A glutamate projects from a helix in the middle of this site, with an isoleucine one turn away and charged residues nearby. The target is a protein from Peptococcaceae annotated as dinitrogenase iron-molybdenum cofactor, possibly a single domain of it, and the binder is a nanobody.

Target: MAVSTGKRDLSGLVDDRFGRCPYFMLCDSDDVEGTAEWKDNPALASTGGAGIAAGEFLDREKVKVLITGSLGPNALRVVQASGVSAFSAPESMTVLESTRAWAKGSLSPITVAGQAHAGER

Starting binder: QVQLVETGGGLVQPGGSLRLSCTASGFTGIIYFMTWYRQAPGKQRELVAVILVADGLTNYTDSVRGRFTISRDNTKNMVYLQMNSLKPEDTAVYYCNVRSADSWGQGTQVTVSS

This is the structural model for those sequences.
Amino acid sequence: MAVSTGKRDLSGLVDDRFGRCPYFMLCDSDDVEGTAEWKDNPALASTGGAGIAAGEFLDREKVKVLITGSLGPNALRVVQASGVSAFSAPESMTVLESTRAWAKGSLSPITVAGQAHAGER
Amino acid sequence: QVQLVETGGGLVQPGGSLRLSCTASGFTGIIYFMTWYRQAPGKQRELVAVILVADGLTNYTDSVRGRFTISRDNTKNMVYLQMNSLKPEDTAVYYCNVRSADSWGQGTQVTVSS
């Protein structure tokens, strides 16, 4: 499981940006707190195509579930073309809260593109 | 399990060109991305280029954008890197990858001598 975030802490908020978030929290969905790891988003330094670089990174880490605020049109295309299930969480929610909401089935799947933020293509 | 064989490296002068090839085998499941990485001595392995298999979208690290082109053979699990306008800073061992980073090939050495 991966969660887009701006802080290396479970109390950090969900970031709206999949391709341009500073960090991903990676974990086993069965033990979030015990397996949480923090990774820099490898797409952050890229001037374009950040969604494909972030998507490749998640595939490399064998991520099957993504929690993010939204996906731009190109990021959604990448997620749909790969084996990742994406879910929307509001930016008011912490990383930890978002994983709990996902586990309860409270998060909506992302099946349509939201508005893109800077760097999502 | 996954076996990656990189070829096409060599010694070339600045401004020259090389075409790298990669054959991937032994994987199970669907391949979504094909990538090229490079590692210079004393540095960490870095992403150079990526292609999304389903629709051919690509991305490049900024230092190679406009000079390198990633492509693939639709009928086989082969990936290529066309490298043009080579610079000494492109000197590295180049690796392809089509799945997990847990398994790497031996790579192919590219040396650009001034």

Every structure and outcome here is computed, with no assay behind it. Numbering runs sequentially along each chain rather than following an antibody scheme. Each step mutates the incumbent, the best design so far, which stays in place unless a variant beats it.

## Step 1: Position 50

V50L lengthens a CDR2 valine that rests against the target's Ile52 and Glu56. The binder is predicted to end up binding worse. No reliable pose emerges, perhaps because leucine crowds the helix.

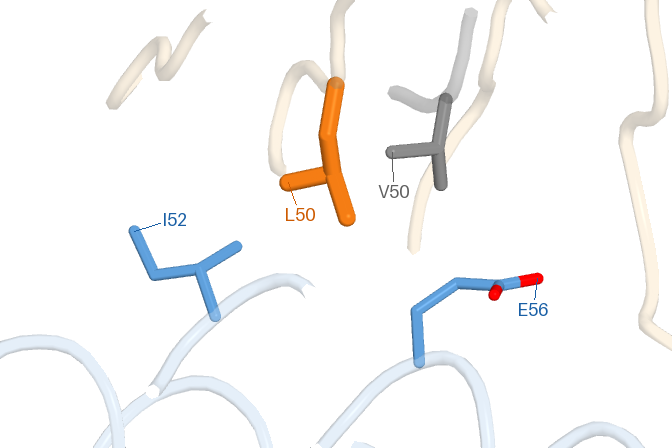
V50L beside target Ile52 and Glu56, with the old side chain gray, the new one orange and target residues blue. Dashes in these pictures mark polar contacts in a single prediction; the discussion ignores those that don't recur across predictions.

## Step 2: Position 51

I51T makes a CDR2 residue polar where it only grazes target Ile52. Predicted binding is likely equal to the incumbent's. Threonine grazes the same residue. Elsewhere, binder Tyr32 and Asp62 reach target Asp59 and Thr47, while binder Arg99 nears the like-charged target Lys64.

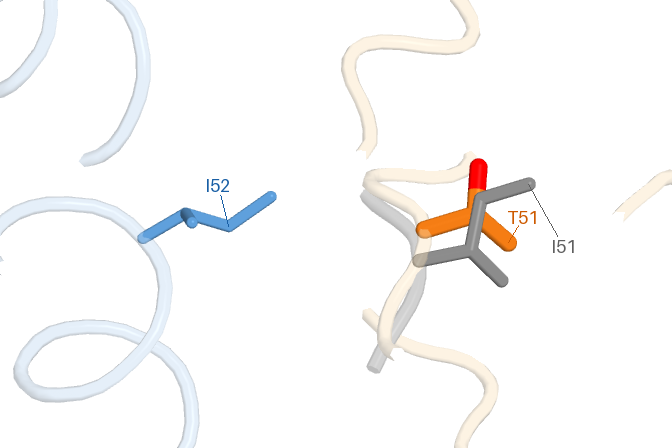
I51T beside target Ile52.

## Step 3: Position 51

I51L reshapes the same peripheral isoleucine. The modelled binder holds the target about as firmly. Leucine makes no lasting contact, and binder Phe33 slips off target Ile52. Position 51 seems to contribute little.

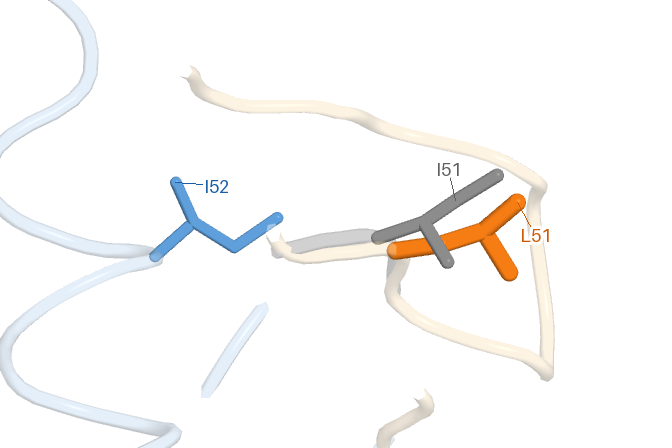
I51L with target Ile52.

## Step 4: Position 33

F33I removes a CDR1 ring that spans target Ile52, Gly55, Glu56, Asp59, Val78 and Ser82. The prediction is a far worse binder, with no dependable pose. A branched side chain probably cannot cover this surface as a flat ring does.

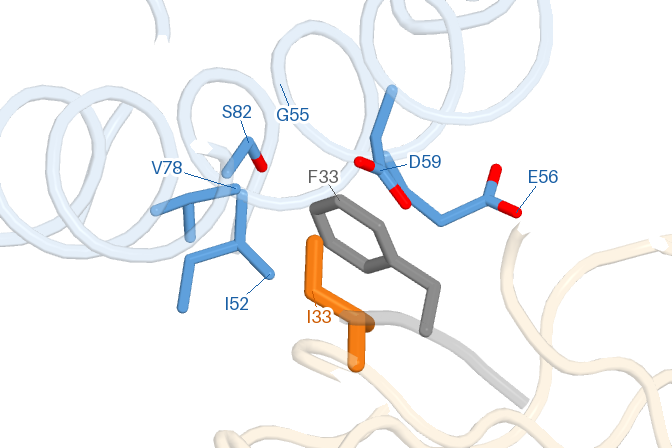
F33I among target Ile52, Gly55, Glu56, Asp59, Val78 and Ser82.

## Step 5: Position 57

L57D puts an acid in place of a CDR2 leucine lying against target Arg77. In predicted binding, the variant is superior and becomes the incumbent. Asp57 forms a salt bridge with Arg77 and touches target Ile52. Charge pairing plausibly outweighs two losses: binder Phe33 leaves Ile52, and binder Arg65 drops its hydrogen bond to target Ser46.

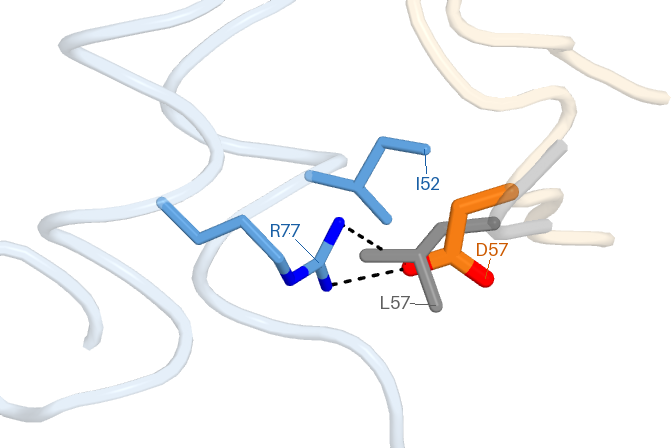
L57D with target Ile52 and Arg77.

## Step 6: Positions 33 and 57

F33A+D57L strips the ring from target Gly55, Glu56, Asp59 and Ser82 and undoes the pairing with Arg77. The binder is expected to end up binding far worse, and it cannot be placed with confidence. Since the starting design has a pose with Leu57, the missing ring is the likelier cause of that.

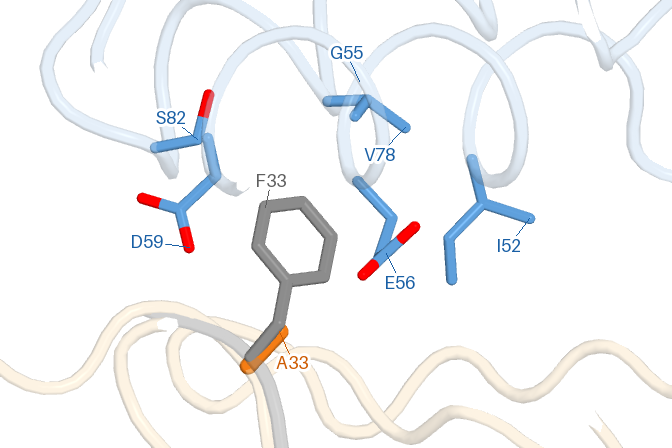
F33A on the earlier pose, near target Ile52, Glu56, Asp59 and Ser82.

## Step 7: Position 57

D57F swaps the acid touching target Ile52 and Arg77 for an aromatic ring. Computed binding falls far below the incumbent's, leaving the pose uncertain. Phenylalanine forfeits the salt bridge and may be too bulky where leucine fits.

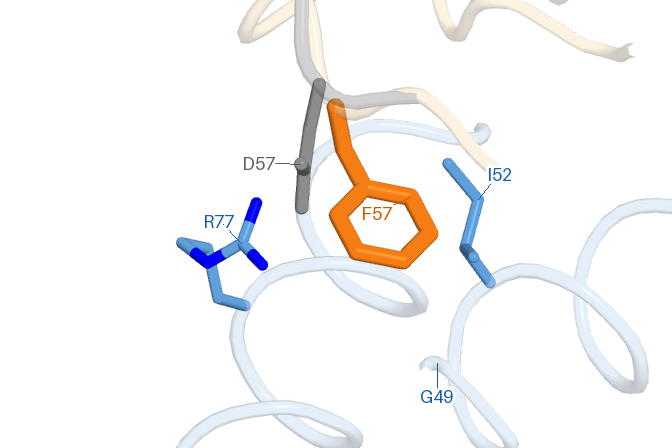
D57F on the earlier pose, with target Gly49, Ile52 and Arg77.

## Step 8: Positions 33 and 35

F33G+T35A removes the Phe33 ring and trims a CDR1 threonine, both of which touch target Glu56. The binder is predicted to hold on far less firmly, without a settled pose. The effects cannot be separated, though the result fits the earlier losses at position 33.

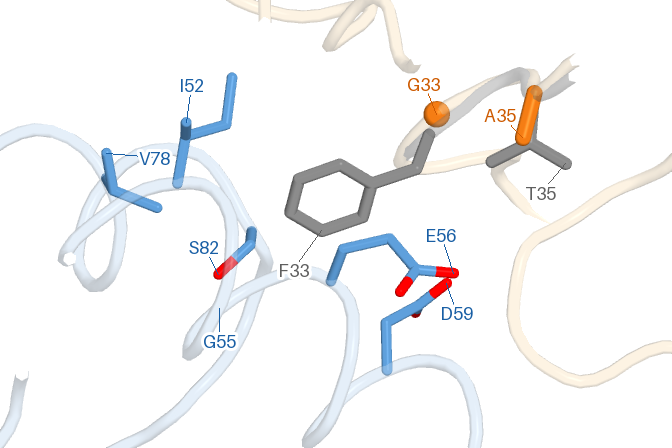
F33G+T35A on the earlier pose, near target Ile52, Glu56 and Asp59.

## Step 9: Positions 32 and 54

Y32N+A54I shrinks a CDR1 tyrosine covering target Ala81, Ser82 and Gly83, and enlarges a CDR2 alanine that brushes Ala81. The forecast is a worse binder, with no trustworthy pose. Lost aromatic packing or new crowding could each be responsible.

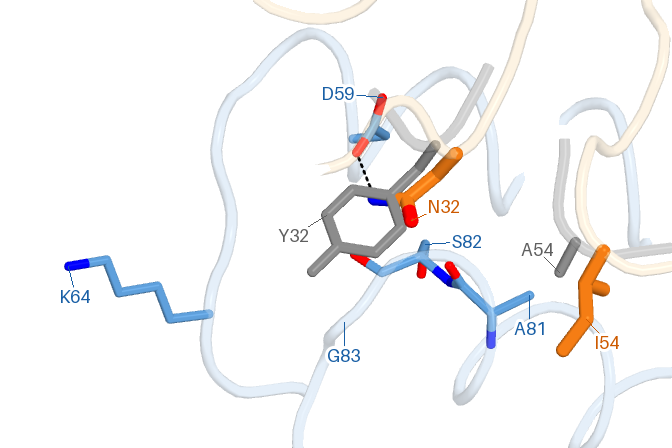
Y32N+A54I near target Ala81, Ser82 and Gly83.

## Step 10: Position 99

R99A shortens a CDR3 arginine that has no stable target contact. The variant is predicted to be superior and takes over as incumbent. Ala99 rests on target Asp59 and its backbone hydrogen-bonds to target Lys62, while binder Tyr32 also reaches Asp59. Removing a long, positive side chain may let the loop approach this lysine-bearing edge.

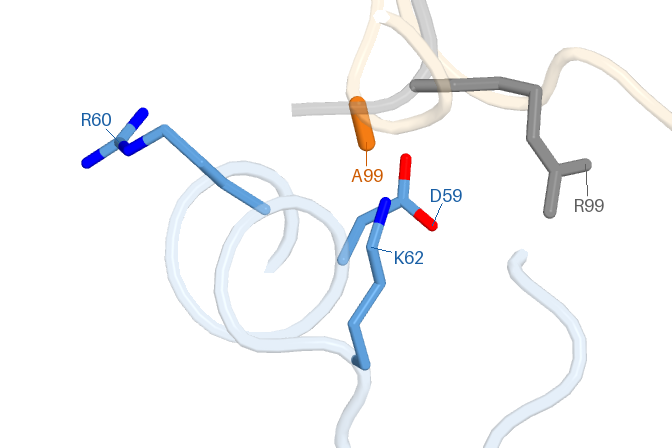
R99A with target Asp59, Arg60 and Lys62.

## Step 11: Position 99

A99D places an acid where alanine meets target Asp59 and Lys62. The modelled binder ends up binding far worse and has no reliable pose. Repulsion from Asp59 may outweigh any attraction to the lysine.

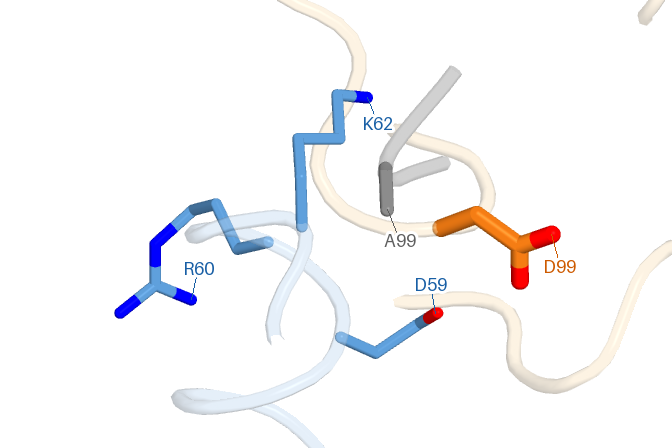
A99D on the earlier pose, with target Asp59, Arg60 and Lys62.

## Step 12: Position 33

F33Y adds a hydroxyl to the ring lying on target Gly55, Glu56, Asp59 and Ser82. Predicted binding is far below the incumbent's, and the placement is unclear. Aromaticity is apparently not enough; the hydroxyl may lack room or a partner.

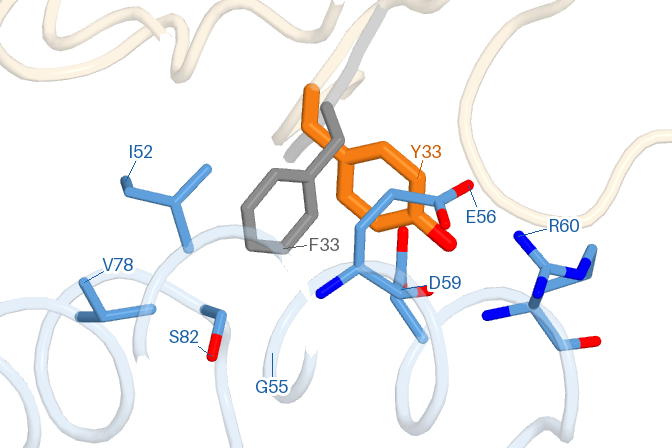
F33Y on the earlier pose, near target Gly55, Glu56, Asp59 and Ser82.

## Step 13: Position 99

A99Q tries a neutral, longer side chain at the contact with target Asp59 and Lys62. The binder is expected to grip far less firmly, with no convincing pose. Charge alone therefore cannot explain this position. Close approach may require a small residue, although the contacts do not show why arginine is tolerated better than glutamine.

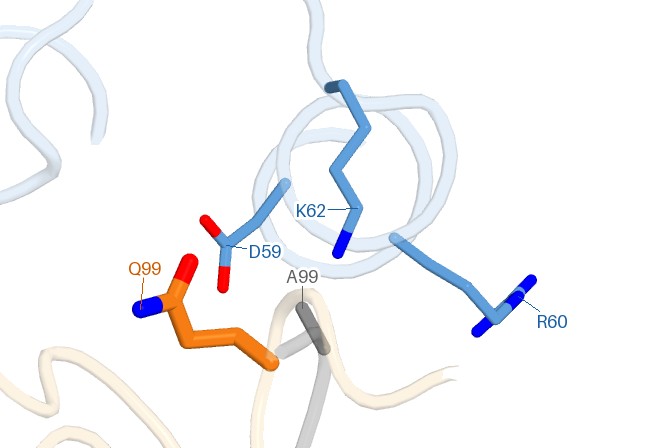
A99Q on the earlier pose, with target Asp59, Arg60 and Lys62.

## Step 14: Positions 35 and 59

T35R+N59W replaces the threonine on target Glu56 and a CDR2 asparagine that hydrogen-bonds to the target's Gly48 backbone and touches Gly49 and Ile52. The pair gives a better predicted binder and a new incumbent.

Arg35 forms salt bridges with target Glu56 and Asp59. Trp59 hydrogen-bonds to target Ser46 and covers Gly49, Ile52 and Ala53. Binder Tyr37 loses its hydrogen bond to target Arg60, and binder Tyr32 and Ala99 ease off Asp59. Both new residues look well matched, a base to two acids and a broad ring to a glycine-rich surface, but neither can take sole credit.

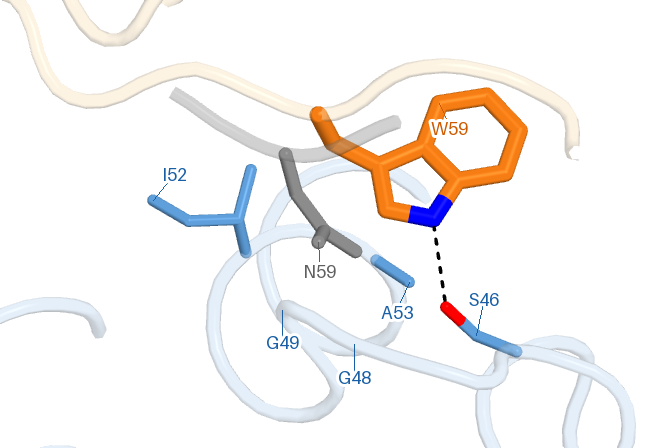
N59W with target Ser46, Gly48, Gly49, Ile52 and Ala53.

## Step 15: Positions 33 and 52

F33G+L52Q deletes the Phe33 ring and makes a CDR2 leucine polar where it contacts target Ile52, Val78 and Ala81. The variant is predicted to be far inferior, with no secure pose. Both mutations remove hydrophobic surface, so either could be to blame.

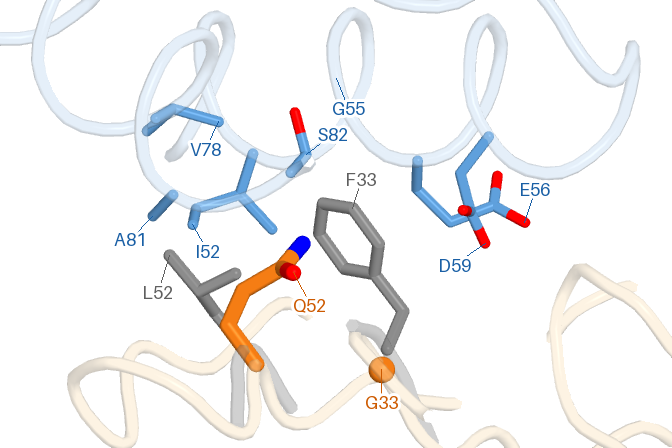
F33G+L52Q on the earlier pose, near target Ile52, Glu56, Val78 and Ala81.

## Step 16: Position 35

R35I replaces the arginine paired with target Glu56 and Asp59. In the prediction, the binder ends up binding far worse and lacks a dependable pose. Isoleucine offers these acids neither a countercharge nor the hydroxyl that threonine has, which may explain the drop.

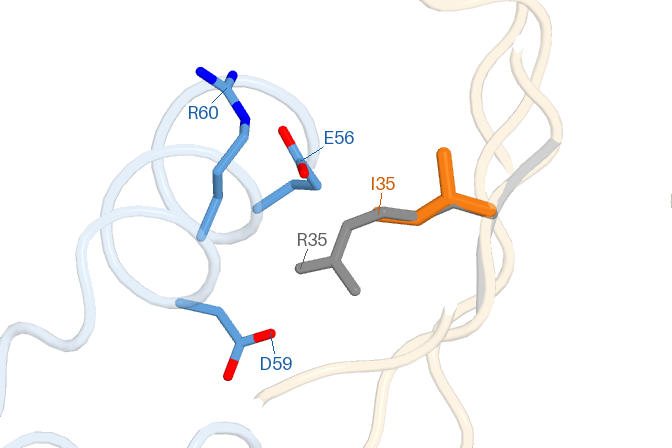
R35I on the earlier pose, with target Glu56, Asp59 and Arg60.

## Step 17: Positions 35 and 52

R35T+L52V restores threonine opposite target Glu56 and Asp59 and shortens the leucine on target Ile52, Val78 and Ala81. Computed binding is worse than the incumbent's. Thr35 touches Glu56 without salt bridges, and Val52 reaches only Ile52. Small shifts elsewhere, including the return of binder Tyr37's bond to target Arg60, apparently do not make up for the combined losses.

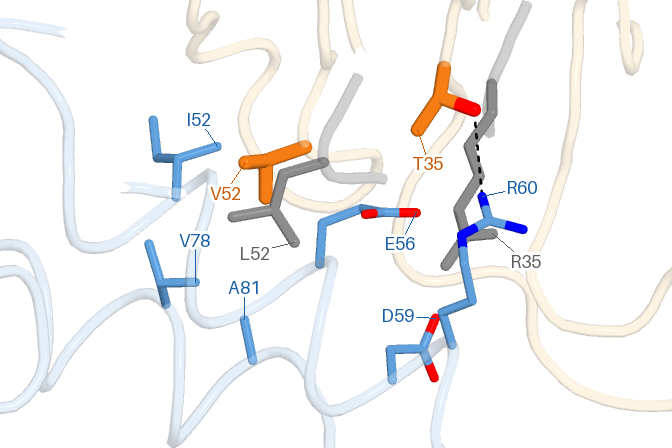
R35T+L52V with target Ile52, Glu56, Asp59, Val78 and Ala81.

## Step 18: Positions 52 and 99

L52W+A99L enlarges both the leucine on target Ile52, Val78 and Ala81 and the alanine that now only skims target Asp59. The binder is predicted to hold far less firmly, and its pose is unresolved. Crowding at either position is plausible.

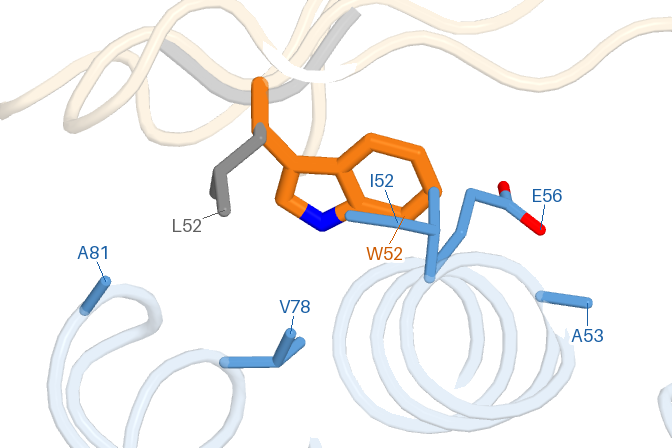
L52W on the earlier pose, near target Ile52, Val78 and Ala81.

## Step 19: Position 52

L52F alone brings a ring to leucine's place against target Ile52, Val78 and Ala81. The expected result is a far worse binder, with no reliable pose. This patch seems to suit leucine's shape, and more hydrophobic bulk does not help.

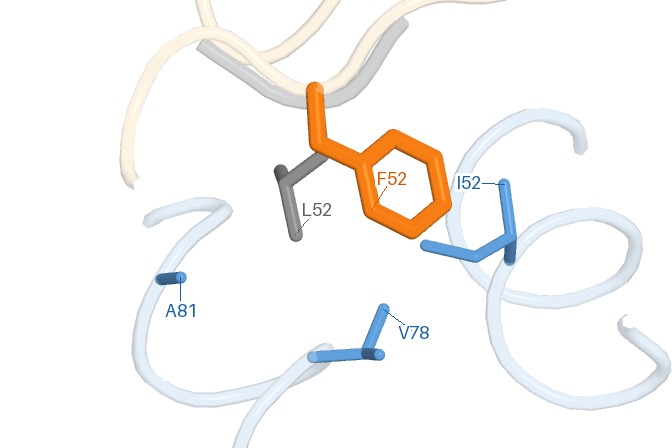
L52F on the earlier pose, with target Ile52, Val78 and Ala81.

## What the target favors

The best design comes from step 14 and carries L57D, R99A and T35R+N59W. It is predicted to bind far better than the start, with moderate confidence in the interface.

Final binder: QVQLVETGGGLVQPGGSLRLSCTASGFTGIIYFMRWYRQAPGKQRELVAVILVADGDTWYTDSVRGRFTISRDNTKNMVYLQMNSLKPEDTAVYYCNVASADSWGQGTQVTVSS

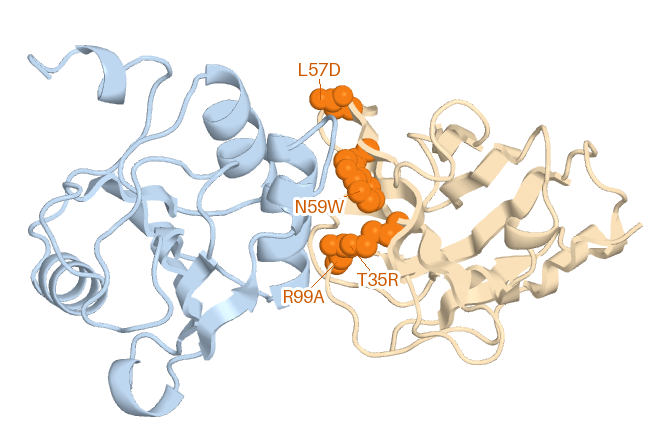
The final complex, with the target pale blue, the binder pale orange and the mutated side chains as orange spheres.

The predictions favor a closely fitted hydrophobic core on the binder: Phe33 across the helix bearing target Gly55 and Glu56, Val50 against target Ile52, and Leu52 on target Ile52, Val78 and Ala81. Binder Tyr32 covers target Ala81 to Gly83, and Trp59 covers Gly49, Ile52 and Ala53, though neither is tested alone.

Around that core, they favor Arg35 facing target Glu56 and Asp59, and a small alanine at binder position 99. Aspartate is preferred at 57, near target Arg77, although that salt bridge does not persist in the final model. Binder Asp102 pairs with target Lys62 and binder Asp62 hydrogen-bonds to target Thr47, both untested, while position 51 tolerates modest change.

The predictions argue against replacing Phe33, even with tyrosine, and against extra bulk at binder positions 50 and 52. They also disfavor isoleucine at 35, phenylalanine at 57, and aspartate or glutamine at 99.